# Side-chain changes in a nanobody against a thiosulfate sulfurtransferase

The target is a thiosulfate sulfurtransferase from Robiginitomaculum sp., possibly a single domain of the protein. The binder is a 116-residue nanobody.

Target sequence: MLCLQFRHDMKSRHVNVYEAQELLKTTPDMVVLDLRTADEFEMFYIVDAVNLDCESEFFERRINQLDRDVPYLIHCHSGGRSIKVLELFKEHGFKNITHMDGGLREWMHTELPLISNWSI

Starting nanobody: EVQLVESGGGLVQAGGSLGLSCSASGLTVRYNFMGWYRQAPGKQREFVARISTSGKIRYADTVKGRFTISRDNAKNTVYLQMNSLKPEDTAVYYCSSLSPDAAQYWGQGTLVTVSS

The site spans the target's Pro28–Val31, Asp48–Leu52, Arg62 and Asp67. The nanobody's CDR2 faces Pro28 and Asp48, while its CDR3 lies along the strand at Val50–Leu52. Nanobody numbering is sequential and follows no antibody scheme.

All structures and binding effects here are computed, and none is measured. Each mutant is built on and compared with the reference, the best design up to that point. Changes always refer to the binder, and target residues are marked as such.

## CDR3 and the target strand

Mutant 1 is T53I/P100Q/D101T/A103D. Pro100 makes a backbone hydrogen bond with target Asn51 and Asp101 makes one with target Arg62, while Thr53 and Ala103 only graze the target. The modelled interface improves greatly, and this becomes the reference. Both backbone bonds persist, Gln100 reaches target Phe41 and Tyr45, and the Ile53 backbone bonds to target Asp48. Asp103 forms a salt bridge with target Arg62, suggesting that the acid is better placed here than at 101, although no single change can be credited.

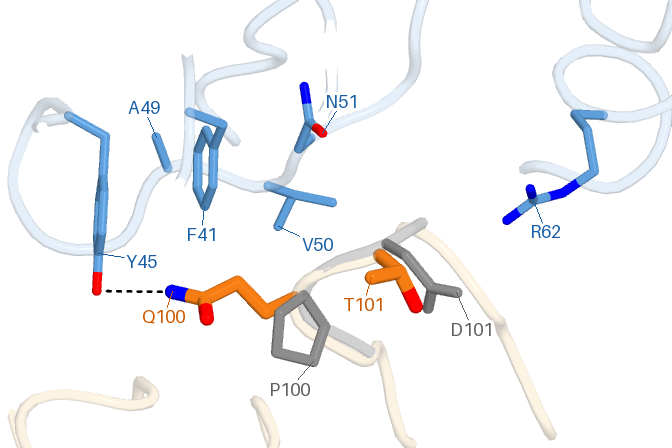
P100Q and D101T near target Phe41, Tyr45, Asn51 and Arg62, with old side chains gray, new ones orange and target residues blue. Throughout, dashed lines are the polar contacts of just the one model drawn; some don't hold up in repeat predictions, and the text doesn't count them.

## The contacts around target Pro28–Val31 and Val50

Mutant 2, F33I/R50G/L98N/S99Q, alters Phe33 (CDR1) and Leu98 (CDR3), which both rest on target Val50, and Ser99, which skims it. It also replaces Arg50 (CDR2), a hydrogen-bond donor to the target's Pro28–Met30 backbone. The predicted effect is strongly negative, with no reliable binding arrangement. Losing nonpolar packing and backbone bonds together is a plausible cause.

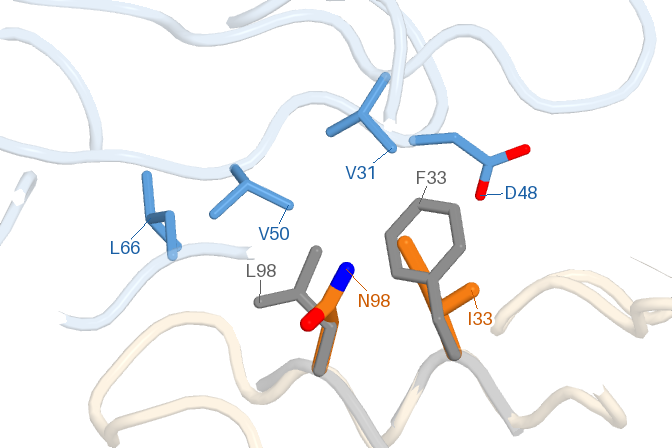
L98N and F33I overlaid on the reference pose, near target Val31, Asp48 and Val50.

Mutant 3, R50F/L98I/T101V, again replaces Arg50 and Leu98, along with Thr101 beside target Arg62. It is computed to be highly unfavorable, and its placement is uncertain. Phenylalanine cannot donate arginine's hydrogen bonds, and isoleucine's branching may fit the target's valines less well than leucine's.

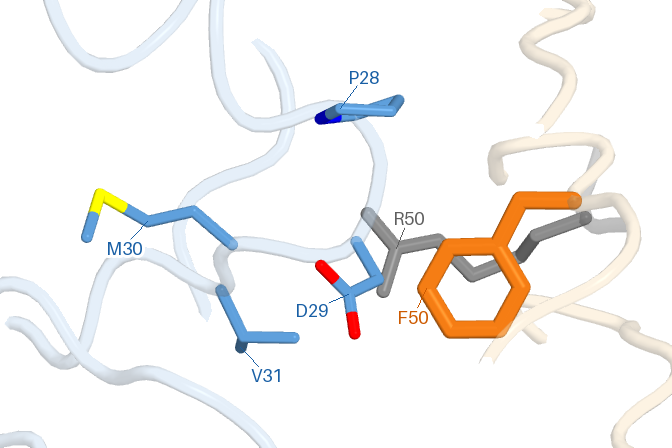
R50F beside target Pro28, Asp29, Met30 and Val31.

Mutant 4, F33H/R50M/S54I, replaces Arg50 with two residues that touch target Asp48: Phe33 by packing and Ser54 by hydrogen bonding. The set is predicted to be tolerated, about level with the reference, which stays. Met50 hardly reaches the target, but His33 bonds to the target's Asp48 backbone, and Ile54 packs on target Val47 and Asp48 while keeping its backbone bond. These gains may offset the losses, so Arg50 is not indispensable.

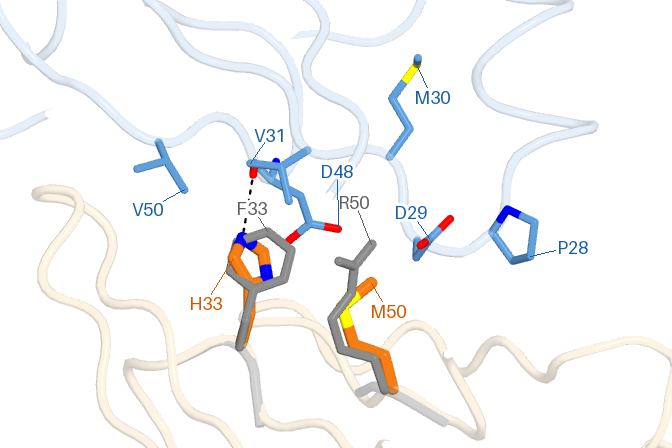
R50M and F33H near target Pro28–Val31, Asp48 and Val50.

## Target Asp48, Leu52 and the periphery

In mutant 5, S54Y/A102W, aromatics replace Ser54 at target Asp48 and Ala102, which sits against target Leu52. The modelled interface deteriorates sharply, leaving no dependable pose. Either ring may be too large for the space available.

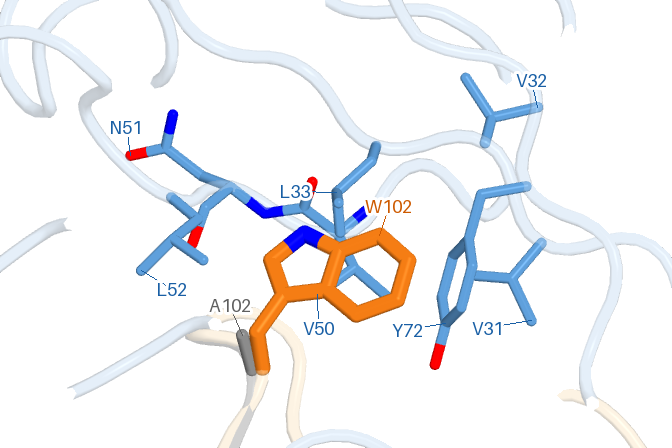
A102W overlaid on the reference pose, near target Val31–Leu33 and Val50–Leu52.

Mutant 6 is S52G/S54G/Y59L. Both serines hydrogen-bond to target Asp48, whereas Tyr59 only brushes target Pro28. The combination is predicted to be very damaging, and the binder has no clear position. Glycines remove the hydroxyls that suit a carboxylate and may also loosen CDR2.

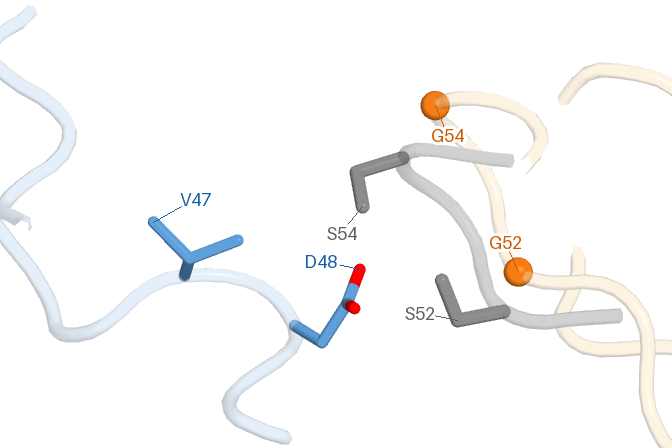
S52G and S54G beside target Val47 and Asp48.

Mutant 7 is M34V/R58N/Q104S. Met34 has no stable target contact, Arg58 lies against target Pro28, and Gln104 bonds to the backbone of target Asp67. The predicted effect is positive, and all three changes enter the reference. Asn58 still packs on target Pro28, Val34 makes no lasting contact, and Ser104 only grazes target Gln65. These contacts do not explain the gain.

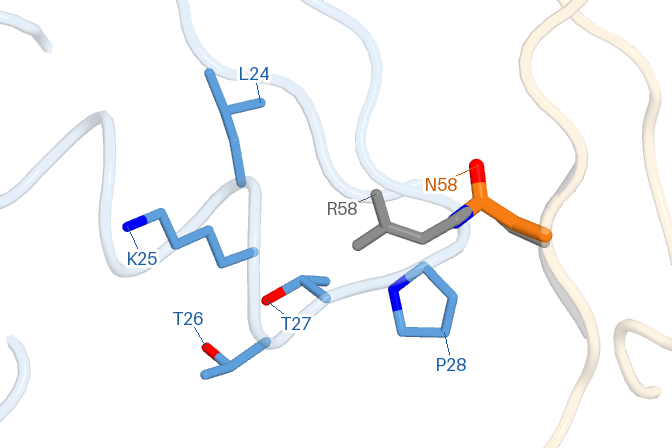
R58N near target Leu24–Pro28.

Mutant 8, S54R/L98Y, enlarges Ser54 at target Asp48 and Leu98 on target Val31 and Val50. The pair is computed to be strongly unfavorable, and no trustworthy complex emerges. Although arginine complements aspartate in charge, it may be too long here, and tyrosine may crowd the valines.

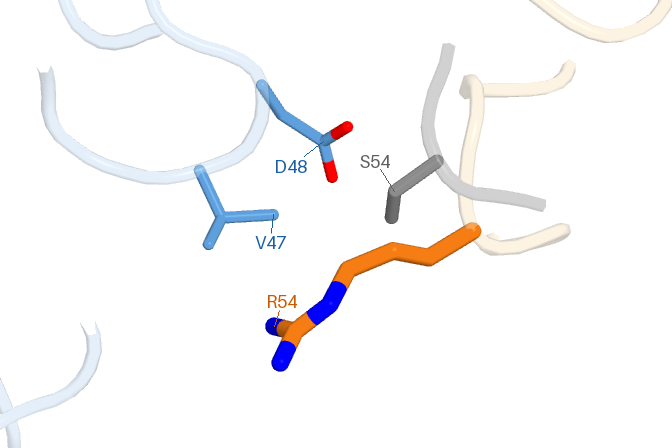
S54R beside target Val47 and Asp48.

In mutant 9, N58M/Q100V/S104L, nonpolar residues replace Asn58 on target Pro28, Gln100 on target Phe41, and Ser104 near target Gln65. The modelled interface deteriorates markedly. Met58 and Val100 keep similar contacts and Leu104 touches little, while Arg50 stops packing on target Asp29. Valine cannot offer the bond to target Tyr45 seen in mutant 1, but the size of the loss is largely unexplained.

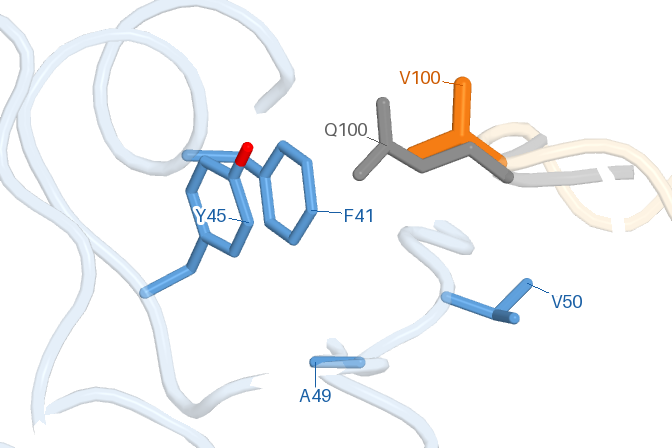
Q100V near target Phe41, Tyr45, Ala49 and Val50.

## CDR2 at target Val47 and Asp48

Mutant 10, S52L/S54P, replaces both serines that bond to target Asp48. The predicted effect is severely negative, and the binding mode is unresolved. Leucine has no hydroxyl, and proline lacks even a backbone NH, so the carboxylate probably loses its donors at both positions.

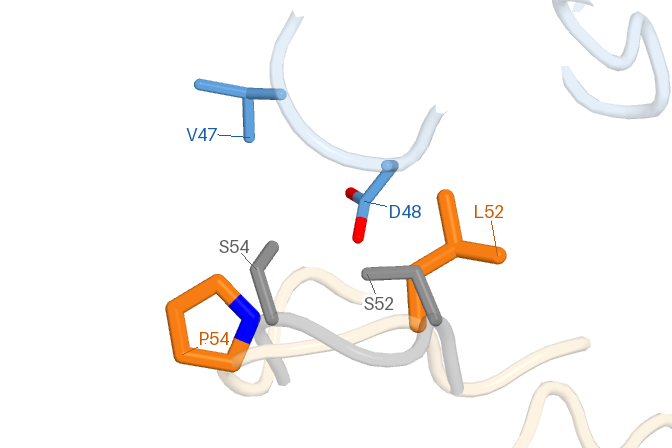
S52L and S54P overlaid on the reference pose, beside target Val47 and Asp48.

Mutant 11, F33I/S54T/S104I, alters Phe33 on target Asp48 and Val50, Ser54 at target Asp48, and the lightly engaged Ser104. It is predicted to be highly damaging. Thr54 retains serine's bonds and Ile104 stays peripheral, but Ile33 scarcely reaches the target. Loss of the ring's packing is the likeliest explanation.

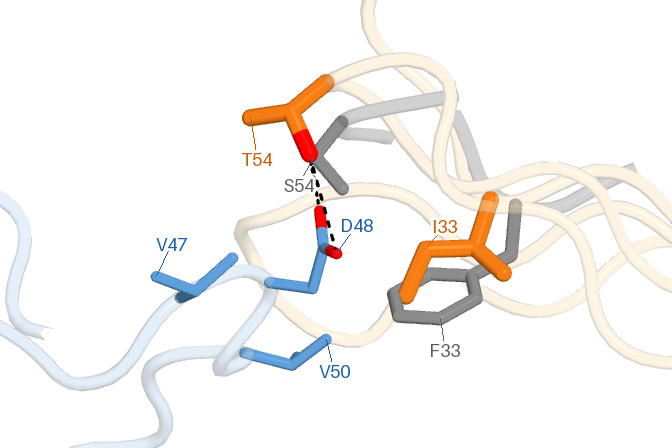
S54T and F33I near target Val47, Asp48 and Val50.

Mutant 12 is S52T/K56R. Ser52 bonds to and packs on target Asp48, which Lys56 barely reaches. The pair is predicted to be advantageous and is carried into the reference. Thr52 preserves serine's contacts, while Arg56 lies on target Val47 and forms a salt bridge with target Asp48. Its broad guanidinium group probably engages the carboxylate better than lysine's amine does.

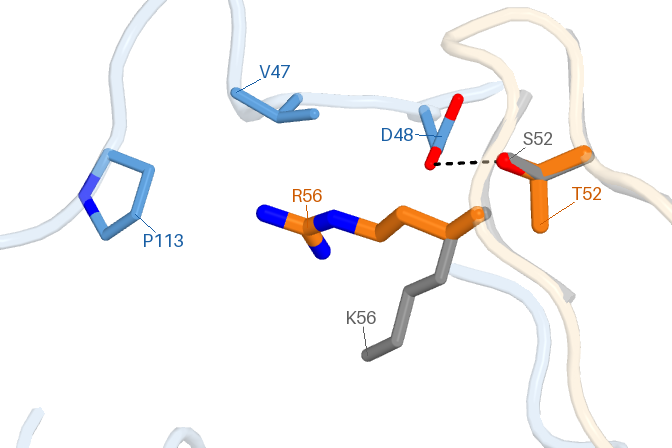
S52T and K56R near target Val47, Asp48 and Pro113.

## Both CDR2 contact patches and the CDR3 flank

Mutant 13, R50G/S104E, changes Arg50 at the target's Pro28–Met30 backbone and Ser104 near target Gln65. It is computed to be very unfavorable, with no settled pose. Glycine removes the side-chain bonds with nothing evident to compensate, and glutamate may be repelled by nearby target Asp67.

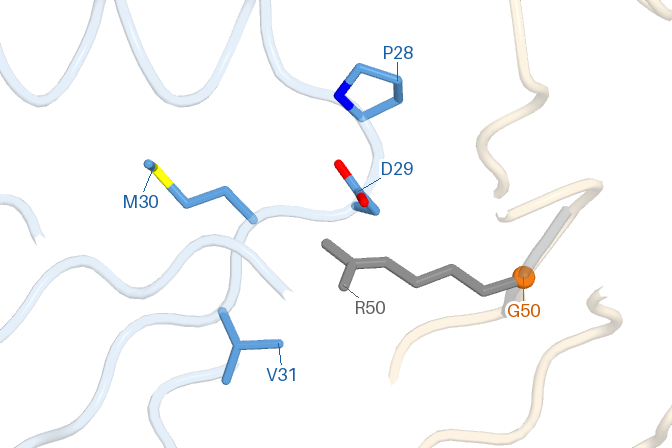
R50G overlaid on the reference pose, beside target Pro28–Val31.

Mutant 14, F33W/S54R/R56K, changes three residues that contact target Asp48 through packing, hydrogen bonds and a salt bridge, respectively. The modelled interface deteriorates greatly. Trp33 adds contacts and Asp103 gains a salt bridge to target Arg61, but Arg54 turns toward target Tyr45 and Ile115. Positions 53, 54 and 56 all lose their bonds to target Asp48, which apparently outweighs the additions.

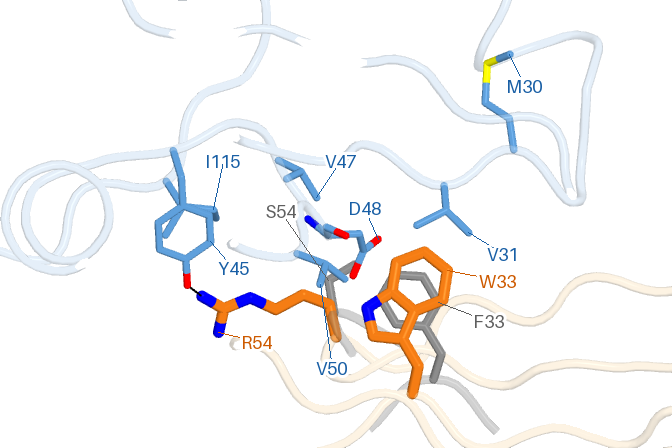
F33W and S54R near target Val31, Tyr45, Asp48, Val50 and Ile115.

Mutant 15, S54K/L98Y, revisits Ser54 at target Asp48 and Leu98 on target Val31 and Val50. The predicted effect is strongly negative. Lys54 leaves target Asp48 for Ile115, and Tyr98 packs only on target Val50. Gln100 gains a bond to the target backbone, but Arg50 and Ile53 each lose one, suggesting that the longer side chains shift the binder.

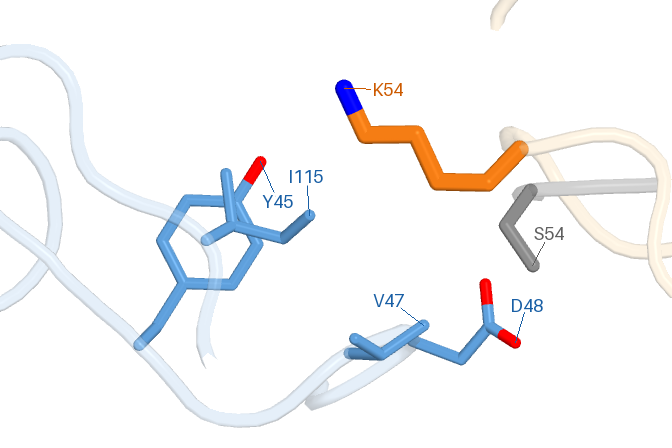
S54K near target Tyr45, Val47, Asp48 and Ile115.

Mutant 16 is R50G/I53G/Y59R. Arg50 bonds to the target's Pro28–Met30 loop, the Ile53 backbone bonds to target Asp48, and Tyr59 skims target Pro28. The set is predicted to be severely damaging, and the binder cannot be placed reliably. The glycines may cost both Arg50's bonds and the shape of CDR2.

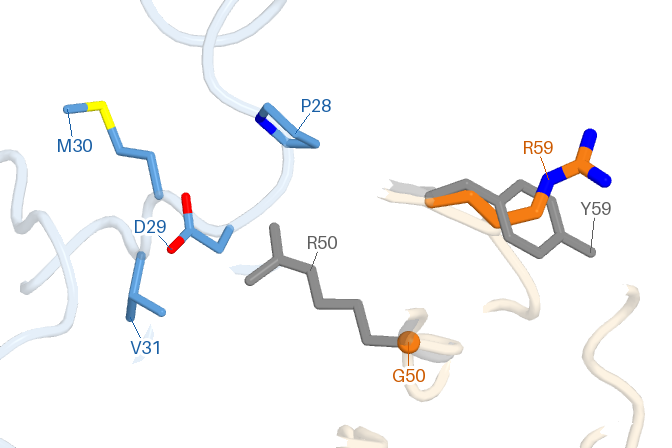
R50G and Y59R overlaid on the reference pose, near target Pro28–Val31.

Mutant 17, R56N/N58Y/Y59M/S104N, replaces Arg56 at target Val47 and Asp48, Asn58 on target Pro28, and the marginal Tyr59 and Ser104. It is computed to be unfavorable. Tyr58 keeps its packing, but Asn56 offers target Asp48 only a neutral hydrogen bond, and Ile53 loses its backbone bond. A weaker hold on that aspartate is the probable cause.

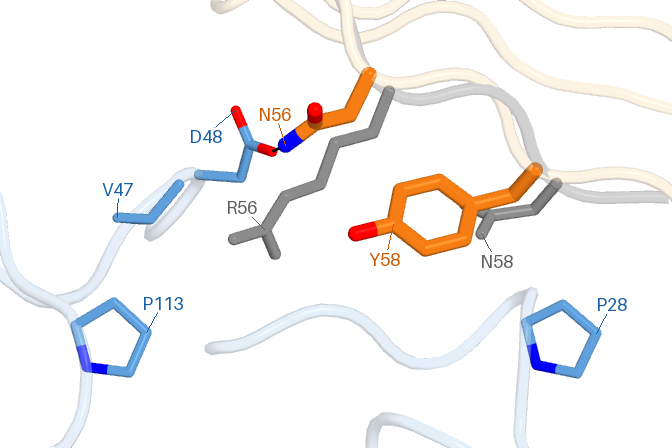
R56N and N58Y near target Pro28, Val47, Asp48 and Pro113.

## CDR2 and CDR3 together

Mutant 18 is R50Q/T52R/L98V/A102S. The original residues contact target Pro28–Met30, Asp48, Val31 with Val50, and Leu52, respectively. The modelled interface deteriorates drastically, and no convincing pose remains. Arg52 may be too bulky, while Val98 and Ser102 probably weaken the nonpolar packing.

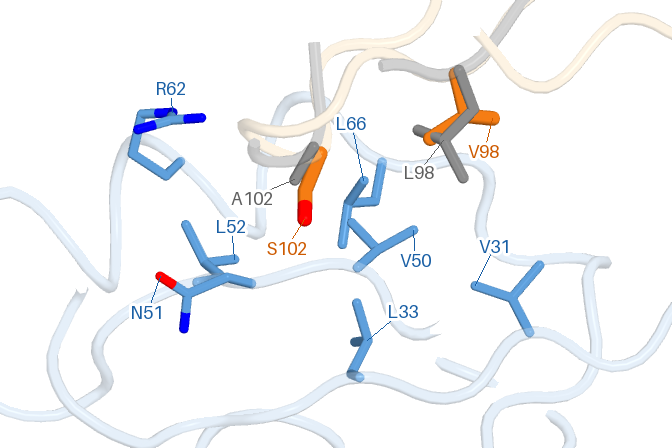
A102S and L98V overlaid on the reference pose, near target Val31, Val50 and Leu52.

Mutant 19, T52S/Q100R, changes Thr52 at target Asp48 and Gln100, which packs on target Phe41 and Tyr45 and bonds to the latter. The predicted effect is negative. Both new residues reproduce the old contacts, and framework Arg45 gains a salt bridge to target Asp69, but Arg56 loses its bridge to target Asp48. Threonine's methyl group may help organize that bridge, though Arg100 could also be responsible.

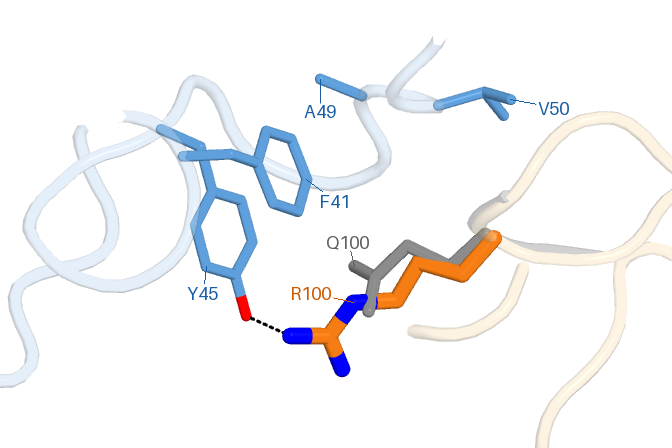
Q100R near target Phe41, Tyr45, Ala49 and Val50.

## The resulting interface

The best design is mutant 12, which carries M34V/S52T/T53I/K56R/R58N/P100Q/D101T/A103D/Q104S. It is predicted to be far better than the start, and its interface is modelled with confidence.

Final nanobody: EVQLVESGGGLVQAGGSLGLSCSASGLTVRYNFVGWYRQAPGKQREFVARITISGRINYADTVKGRFTISRDNAKNTVYLQMNSLKPEDTAVYYCSSLSQTADSYWGQGTLVTVSS

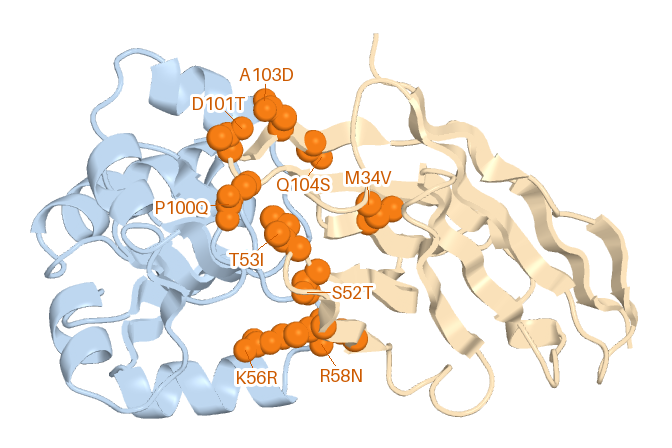
The final complex, with the target pale blue, the binder pale orange and side chains that differ from the start as orange spheres.

## What this target wants from a binder

Because every mutant combines changes, preferences at single positions remain inferences. The predictions favor surrounding target Asp48 with hydrogen-bond donors: a small hydroxyl side chain at binder 52, preferably threonine, the backbone at 53 and 54, serine at 54, and arginine at 56. Isoleucine at 54 is tolerated in one combination, whereas glycine, proline, tyrosine and long basic residues there occur only in poorer designs.

On target Val31 and Val50, they favor binder Leu98, with a ring of phenylalanine's size at 33. Arg50 suits the backbone of the target's Pro28–Met30 loop, and its only tolerated replacement is methionine alongside His33 and Ile54. Along CDR3, the preferred set is Gln100 against target Phe41 and Tyr45, backbone bonds from 100 and 101, a small Ala102 on target Leu52, and Asp103 paired with target Arg62. Framework Arg45 and Phe47, never varied, add contacts with target Asp67 and Pro28–Asp29.

The predictions argue against glycines at the CDR2 contacts, added bulk at 98 or 102, larger replacements for Ser104, and extra contacts gained at the expense of the bonds to target Asp48.